# Antibody mutations at the surface of a 4a-hydroxytetrahydrobiopterin dehydratase

A lysine on a target loop, ringed by antibody aspartates in the starting design, marked this site on 4a-hydroxytetrahydrobiopterin dehydratase from unclassified Pelagibacteraceae. All structures and binding outcomes described here were computed, not measured.

Target sequence: MEDWPKDQQGRLSKVFTFKNYRKSFAFVSQVAMLAEKKNHHPEIILDYGKVTISLISHDVQKITERDLELATQIDKIYSA

Starting antibody Fv: VH: QVQLVQSGAEVKKPGASVKVSCKASGYTFTTKLIHWVRQAPGQGLEWMGWIDFDDGDTNYTQMFQGRVTMTRDTSISTAYMEVSRLRSDDTAVYYCARYYYDSSTLTLLMVWGKGTTVTVSS VL: QSALTQPPSASGSPGQSVTISCTGTSSDIEDGDYVSWYQQHPGKAPKLMIYEVSERPSGVPDRFSGSKSGNTASLTVSGLQAEDEADYYCSSETDDYQRVFGGGTKLTVL

The two are predicted to dock like this:
């Protein structure tokens, strides 16, 4: 089983859970700053206690190494 | 263990074609790019292109456009790379490679096949 | 023809540090973070040592480090050991998702 399953749109998609909205937002903020630094931007959906991150390389509409690289960094942020 | 197992060495004449296979073992291909890289004797690495194992879409370097064809068979987890109209300077070791996410270390790994030696001689 | 320039050779004594440079012909390295480094021993497939400028795959010792400044990426091998004697290639990815390799650097441990 892959750590980041594909969603119905063919993107790598992972759900991250948190105790509350504040912790979810802090995670979103860190991921958004990472995305800006790497110039590679996921879809981020913030919900109460839950953040869904979806990755694809939009200009070629497929999963590339850029998506895998960013996934590793997002997981590191969550694990910290 | 994730491995890429490549087909054996080939000896070909100029003008012929060669088709090299690259089979994943240890898991199935579901969403990954397979890169092909060659190395002529005593020379550096040369990227040839990739194939998207999901949809079969390809991206070839301009040097090989029109001479290389990459395909895959998802039922046997195998990617193929074919070079047509072979010339003596196509003599090289041909590698397949792919990235693998290691969730235990939160890092990216790269898996390479051992290479397939293709010799083009009269 | 490679668009990434590496010195053809580098050398150092055991225990020293060696830095191998990789310079793009335009702003390819400066504008992006998709630089990788590969080690290759004779007769073997390449091994990914660094991805995304400075990230190490698991199993690569931290004496291998990567960085960039301007349009030049660098691989530094500290605490040089005999097994580090190999060919080293840098690589970058174009906006079209094509890989480009440098010409390679032969590292000799004296």
């Amino acid at each position: 089983m892959e750590d980041w399953p594909k969603d119905q749109q063919g993107r790598l998609s992972k759900v991250f859970t948190f105790k509350n909205y504040r912790k979810s937002f802090a995670f979103v903020s860190q991921v958004a700053m990472l995305a800006e630094k790497k110039n590679h931007h996921p879809e981020i959906i913030l919900d109460y206690g839950k953040v869904t991150i979806s990755l694809i390389s939009h200009d070629v509409q497929k999963i590339t190494e850029r998506d895998l690289e960013l996934a590793t960094q997002i997981d590191k942020i969550y694990s910290a | 263990q994730v491995q890429l197992v490549q087909s054996g060495a080939e000896v070909k004449k100029p003008g012929a074609s060669v088709k090299v296979s690259c089979k994943a073992s240890g898991y199935t291909f579901t969403t990954k790019l397979i890169h092909w890289v060659r190395q002529a004797p005593g020379q550096g690495l040369e990227w040839m292109g990739w194939i998207d194992f999901d949809d079969g879409d390809t991206n070839y370097t301009q040097m090989f456009q029109g001479r290389v064809t990459m395909t895959r068979d998802t039922s046997i987890s195998t990617a193929y790379m074919e070079v047509s109209r072979l010339r003596s300077d196509d003599t090289a070791v041909y590698y397949c490679a792919r990235y693998y996410y290691d969730s235990s270390t939160l890092t990216l790994l790269m898996v390479w096949g051992k290479g397939t030696t293709v010799t083009v001689s009269s | 023809q490679s668009a990434l320039t590496q010195p053809p050779s580098a050398s150092g004594s055991p225990g020293q540090s060696v830095t191998i440079s990789c310079t793009g012909t335009s702003s390819d390295i400066e504008d992006g973070d998709y630089v990788s480094w590969y080690q290759q021993h004779p007769g073997k497939a390449p091994k990914l040592m660094i991805y995304e400028v400075s990230e190490r795959p698991s199993g690569v010792p931290d004496r291998f480090s990567g960085s960039k400044s301007g349009n030049t990426a660098s691989l530094t091998v500290s605490g040089l050991q005999a097994e580090d004697e190999a060919d080293y290639y840098c690589s970058s990815e174009t906006d079209d998702y094509q890989r480009v390799f440098g010409g390679g650097t032969k590292l000799t441990v004296l």

Numbering runs sequentially along each chain, and residues without a heavy-chain or light-chain label belong to the target. Each candidate was made from, and compared with, the best design so far. Its mutations were discarded unless otherwise stated.

## Tyrosine in place of heavy-chain Asp52, asparagine in place of light-chain Thr94

Predicted affinity rose, and both mutations were carried forward. In CDR-H2, the tyrosine gave up a salt bridge to Lys62 but lay against Lys62 and Ile63, hydrogen-bonding to the latter's backbone. Neighbouring aspartates perhaps made the lost charge dispensable. The CDR-L3 asparagine kept the backbone hydrogen bond to Arg66. Neither mutation was tested alone.

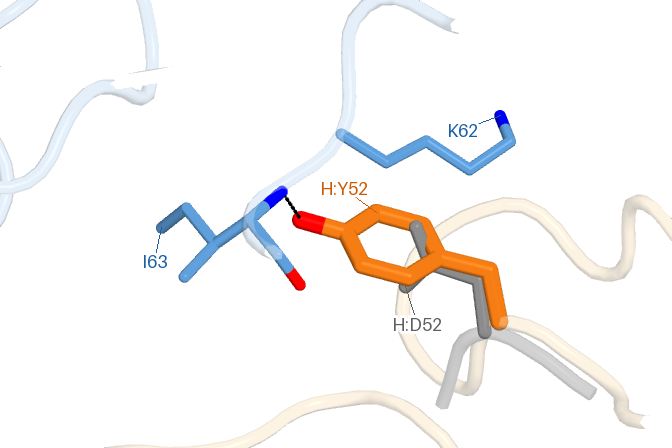
Tyrosine (orange) in place of heavy-chain Asp52 (gray), beside target Lys62 and Ile63 (blue). Here and below, any dashes link polar atoms that lie close in one sampled model; a bond that most other predictions lack is treated as absent in the text.

## Asparagines in place of heavy-chain Tyr99 and Tyr101

This candidate was far less likely to bind, by the model, and could not be placed reliably. In CDR-H3, heavy-chain Tyr99 had rested on Glu65, while heavy-chain Tyr101 had touched Trp4 and Thr72 and hydrogen-bonded to Asp75. Small amides probably could not replace that much surface.

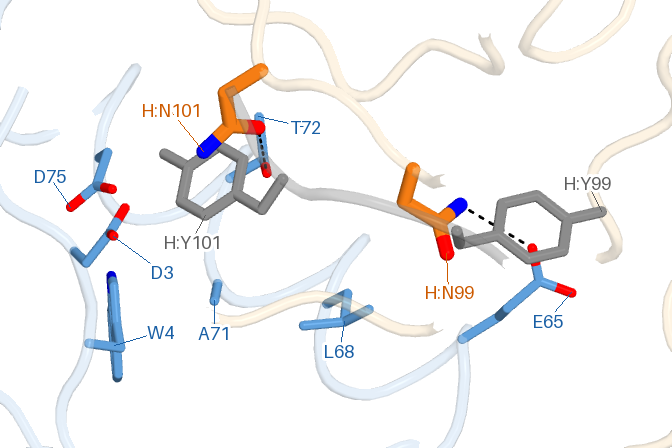
Asparagines at heavy-chain 99 and 101, with target Trp4, Glu65, Thr72 and Asp75.

## Methionine in place of heavy-chain Tyr101

The mutation was predicted to destabilize the complex. Methionine settled against Leu68, Ala71 and Thr72, leaving Trp4 and losing the Asp75 hydrogen bond. Heavy-chain Ser103 also lost its bond to Asp3. In this background, the new packing apparently did not compensate.

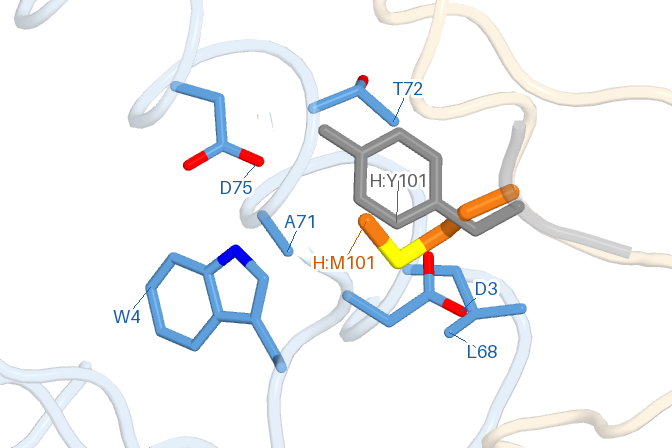
Methionine at heavy-chain 101, with target Trp4, Leu68, Ala71, Thr72 and Asp75.

## Leucine in place of heavy-chain Tyr52, serine in place of heavy-chain Asp54

Predicted affinity fell sharply, and no dependable binding arrangement emerged. Leucine lacked the hydroxyl suited to bonding with the Ile63 backbone, and serine lacked the charge that had paired with Lys6. Either loss could have contributed.

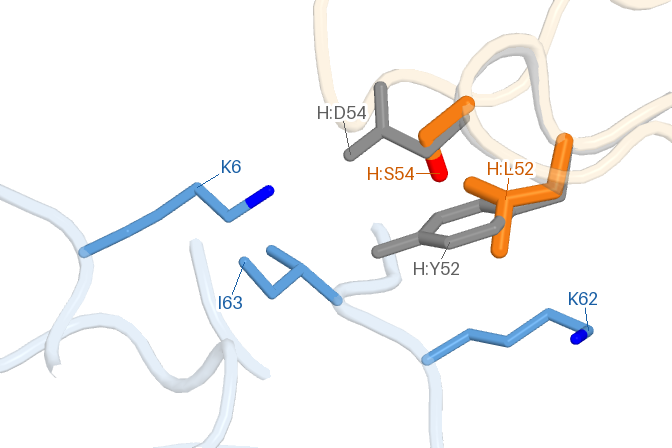
Leucine and serine at heavy-chain 52 and 54, laid onto the earlier pose beside target Lys6, Lys62 and Ile63.

## Glutamate in place of heavy-chain Tyr52

This candidate was predicted to bind worse. Glutamate touched Lys62 without forming a salt bridge and lost both the packing and the hydrogen bond to Ile63. Reaching Ile63 seemed more useful than adding negative charge.

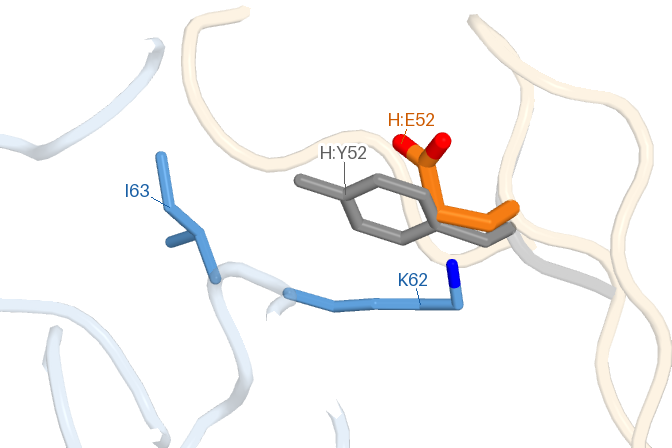
Glutamate at heavy-chain 52, with target Lys62 and Ile63.

## Phenylalanine in place of heavy-chain Ser103, arginine in place of light-chain Tyr51

Predicted affinity was essentially unchanged. The CDR-H3 phenylalanine traded hydrogen bonds to Asp3 for packing on Glu2 and Asp3. The framework arginine turned contact with Glu69 into a salt bridge, while light-chain Glu55 lost its pairing with Lys76. Gains and losses may have cancelled.

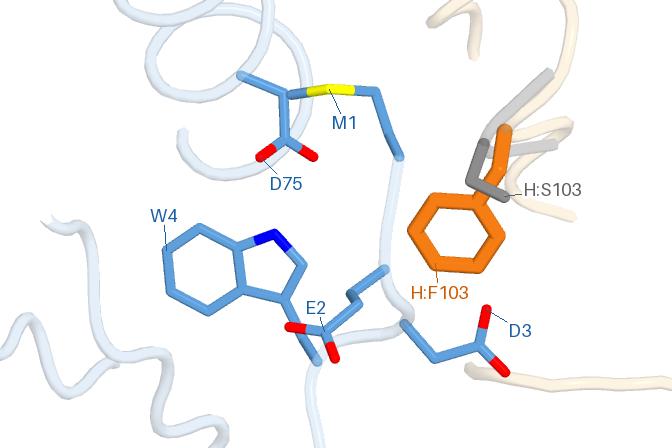
Phenylalanine at heavy-chain 103, with target Glu2 and Asp3.

## Tyrosine in place of heavy-chain Lys32

This mutation was predicted to stabilize the complex and was retained. The CDR-H1 lysine had sat near the like charge of Lys6, whereas tyrosine nestled against Leu12, Ile63 and Leu68. It probably both relieved repulsion and covered a hydrophobic patch.

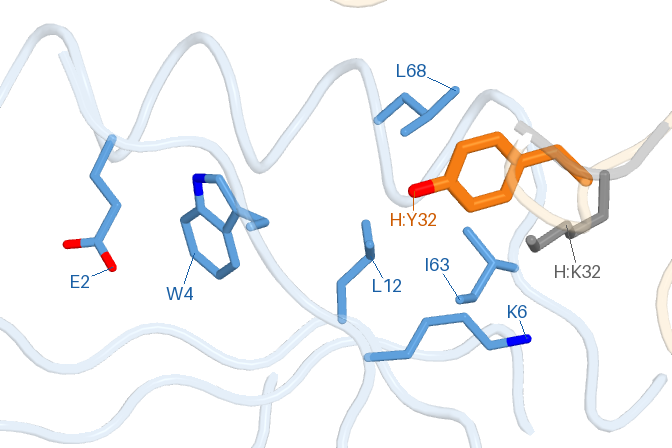
Tyrosine at heavy-chain 32, with target Lys6, Leu12, Ile63 and Leu68.

## Serine in place of heavy-chain Tyr32, phenylalanine in place of heavy-chain Asp54

The candidate was predicted to bind much worse. Serine only grazed Ile63, and phenylalanine leaned on Lys6 where aspartate had formed a salt bridge. Uncovering the hydrophobic patch and losing the charge pair were both plausible causes.

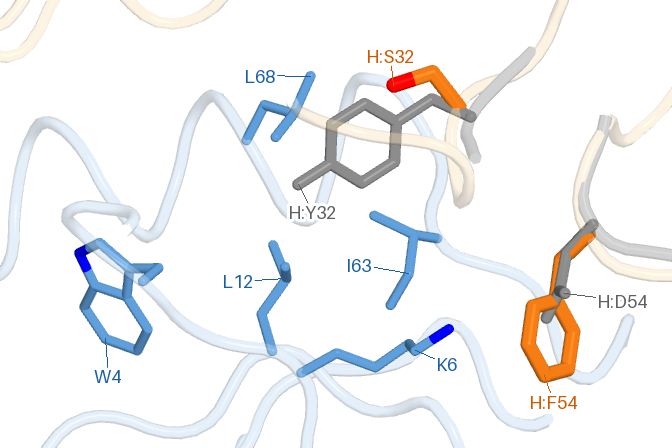
Serine and phenylalanine at heavy-chain 32 and 54, with target Lys6, Leu12, Ile63 and Leu68.

## Isoleucine and tryptophan in place of heavy-chain Thr107 and Leu108, valine in place of light-chain Tyr51

Together these were predicted to destabilize the complex severely. In CDR-H3, isoleucine remained peripheral, while tryptophan reached Met1 and hydrogen-bonded to Thr72 and the Leu68 backbone. However, heavy-chain Tyr101 lost Trp4 and its Asp75 bond, and valine no longer reached Glu69. The bulky indole may have displaced its neighbours.

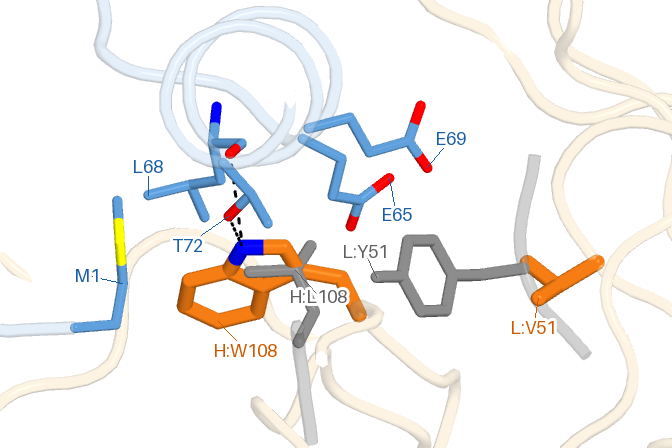
Tryptophan at heavy-chain 108 and valine at light-chain 51, with target Met1, Leu68, Glu69 and Thr72.

## Alanine in place of heavy-chain Ser103, aspartate and threonine in place of light-chain Asn94 and Tyr97

Predicted affinity fell. Alanine lost the hydrogen bond to Asp3, and aspartate the backbone bond to Arg66. In CDR-L3, light-chain Tyr97 had spanned Ser57, Asp59, Val60, Thr64 and Arg66, bonding to Asp59; threonine merely brushed Val60. That was the broadest loss, though its effect was not isolated.

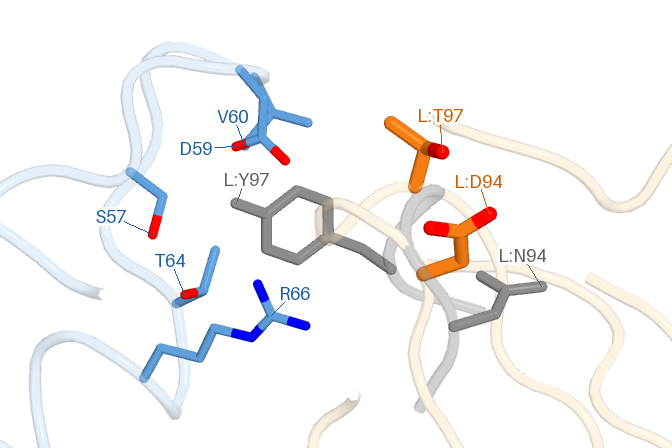
Aspartate and threonine at light-chain 94 and 97, with target Asp59, Val60 and Arg66.

## Methionine in place of heavy-chain Tyr32, histidine in place of heavy-chain Tyr99

By the model, this candidate was less likely to bind. Histidine stayed against Glu65 and added a hydrogen bond, but methionine left the hydrophobic patch and scarcely reached Lys6. A flexible side chain may have been a poor substitute for the ring there.

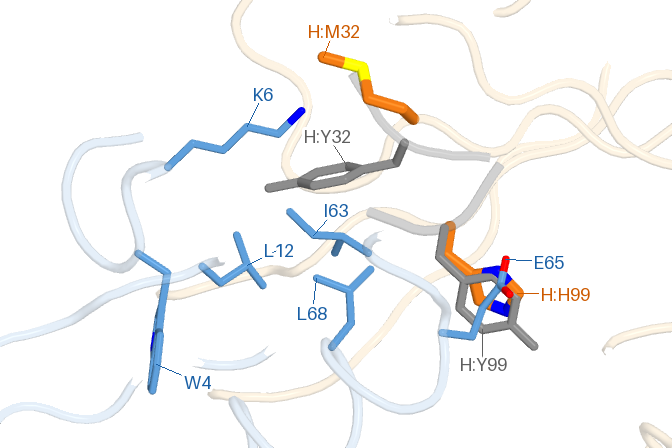
Methionine and histidine at heavy-chain 32 and 99, with target Lys6, Leu12, Ile63, Glu65 and Leu68.

## Valine in place of heavy-chain Leu33

The shorter CDR-H1 side chain lowered predicted affinity. Both residues rested on Thr64, so the contacts offered no explanation.

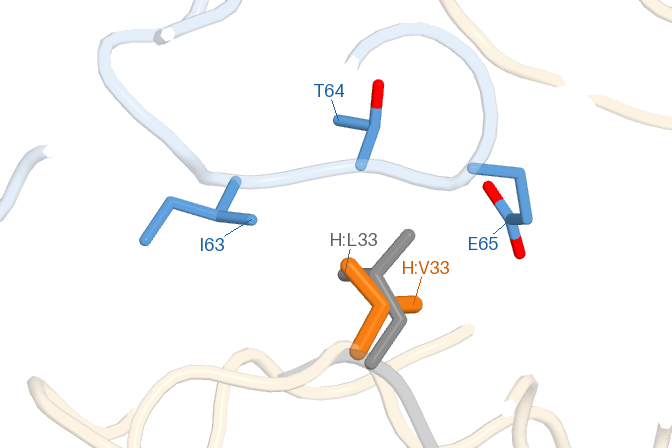
Valine at heavy-chain 33, with target Ile63, Thr64 and Glu65.

## Methionine in place of heavy-chain Tyr101, alongside heavy-chain Tyr32

This time the candidate was predicted to bind about equally well. Methionine again lacked the Asp75 hydrogen bond, but kept Trp4 and Thr72 and added Leu12 and Leu68. Heavy-chain Tyr32, absent from the earlier attempt, may have supported this alternative packing.

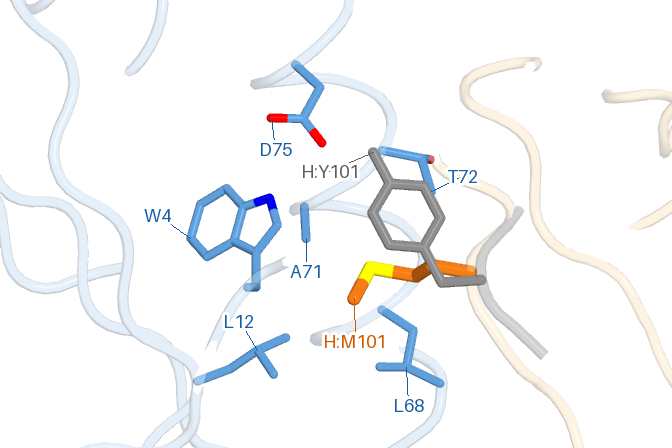
Methionine at heavy-chain 101, with target Trp4, Leu12, Leu68, Thr72 and Asp75.

## Leucine in place of heavy-chain Met110, asparagine and lysine in place of light-chain Asp31 and Tyr51

The candidate was predicted to bind better, and all three mutations were kept. Neither the CDR-H3 nor the CDR-L1 position made lasting target contact, before or after. Lysine formed a salt bridge with Glu69, and light-chain Glu55 gained one with Lys38 while losing its bond to Gln73. Better charge pairing was plausible, but the earlier arginine candidate had also bridged to Glu69 without a net gain.

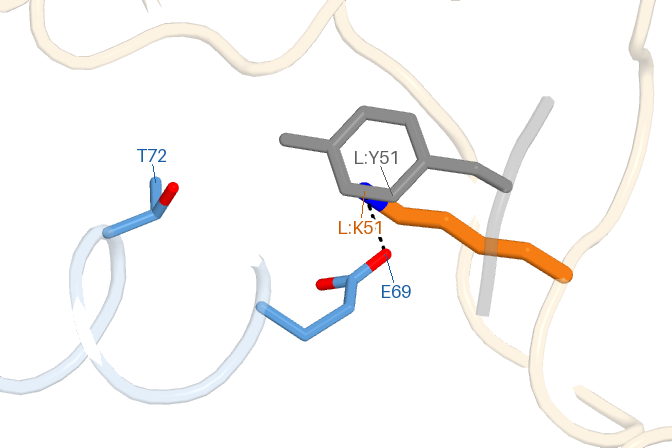
Lysine at light-chain 51, with target Glu69 and Thr72.

## Tryptophan, glutamate and serine in place of heavy-chain Tyr52, Asp55 and Leu108

Predicted affinity fell steeply, leaving the complex's geometry uncertain. The original residues had respectively bonded to Ile63, paired with Lys62, and covered Leu68 and Glu69. Larger side chains may have crowded CDR-H2 while serine removed hydrophobic packing.

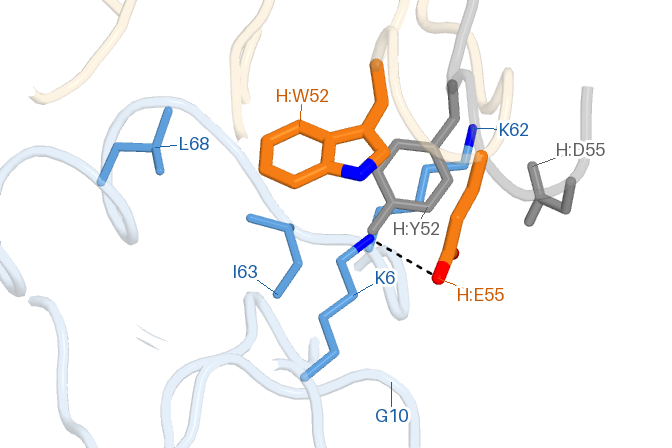
Tryptophan and glutamate at heavy-chain 52 and 55, with target Lys62 and Ile63.

## Asparagine in place of heavy-chain Tyr101, glutamate in place of heavy-chain Leu108

These mutations were predicted to destabilize the complex greatly. Asparagine lost the Asp75 bond and only skimmed Leu68 and Thr72. Glutamate replaced leucine's packing with a negative charge beside Glu69, probably adding repulsion to the loss of surface.

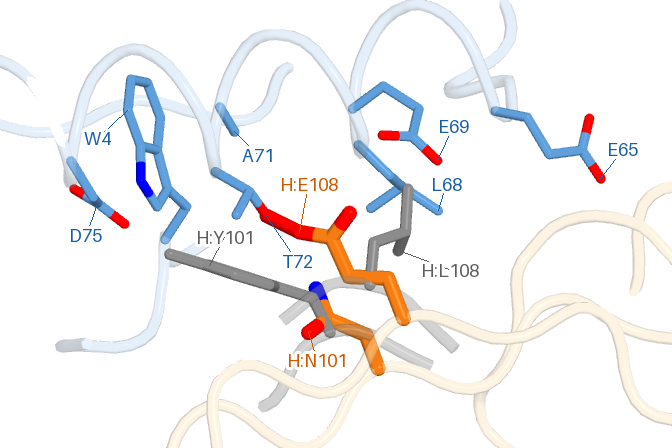
Asparagine and glutamate at heavy-chain 101 and 108, with target Leu68, Glu69, Thr72 and Asp75.

## The resulting design

The best design overall carried heavy-chain Tyr32, Tyr52 and Leu110 with light-chain Asn31, Lys51 and Asn94. It was predicted to bind far better than the start, through a confidently modelled interface.

Final sequence: VH: QVQLVQSGAEVKKPGASVKVSCKASGYTFTTYLIHWVRQAPGQGLEWMGWIYFDDGDTNYTQMFQGRVTMTRDTSISTAYMEVSRLRSDDTAVYYCARYYYDSSTLTLLLVWGKGTTVTVSS VL: QSALTQPPSASGSPGQSVTISCTGTSSDIENGDYVSWYQQHPGKAPKLMIKEVSERPSGVPDRFSGSKSGNTASLTVSGLQAEDEADYYCSSENDDYQRVFGGGTKLTVL

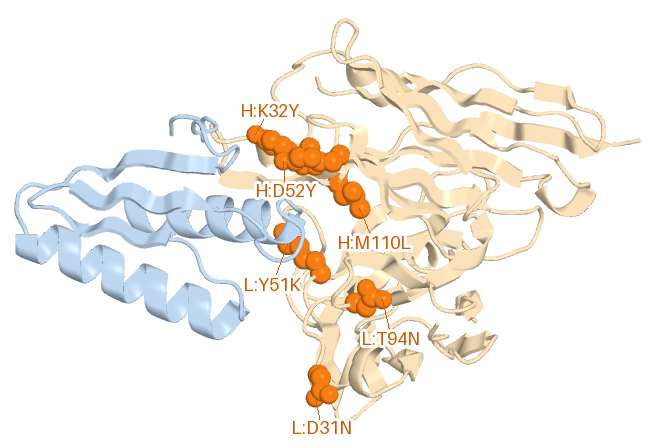
The final complex, with the target pale blue, the binder pale orange and the mutated side chains as orange spheres.

## What the target wants from a binder

The predictions favored tyrosine at heavy-chain 32, over Leu12, Ile63 and Leu68, and at heavy-chain 52, bonded to the Ile63 backbone. Heavy-chain 101 suited tyrosine, with methionine tolerated in one background, and heavy-chain 33 preferred leucine to valine.

Evidence from combined mutations was less direct. It favored keeping tyrosines at heavy-chain 99 and light-chain 97, leucine at heavy-chain 108, aspartates facing Lys6 and Lys62, and lysine at light-chain 51 opposite Glu69. The predictions argued against shrinking the interface tyrosines to small polar residues, placing like charges beside Lys6 or Glu69, and adding bulk that disturbs neighbouring contacts.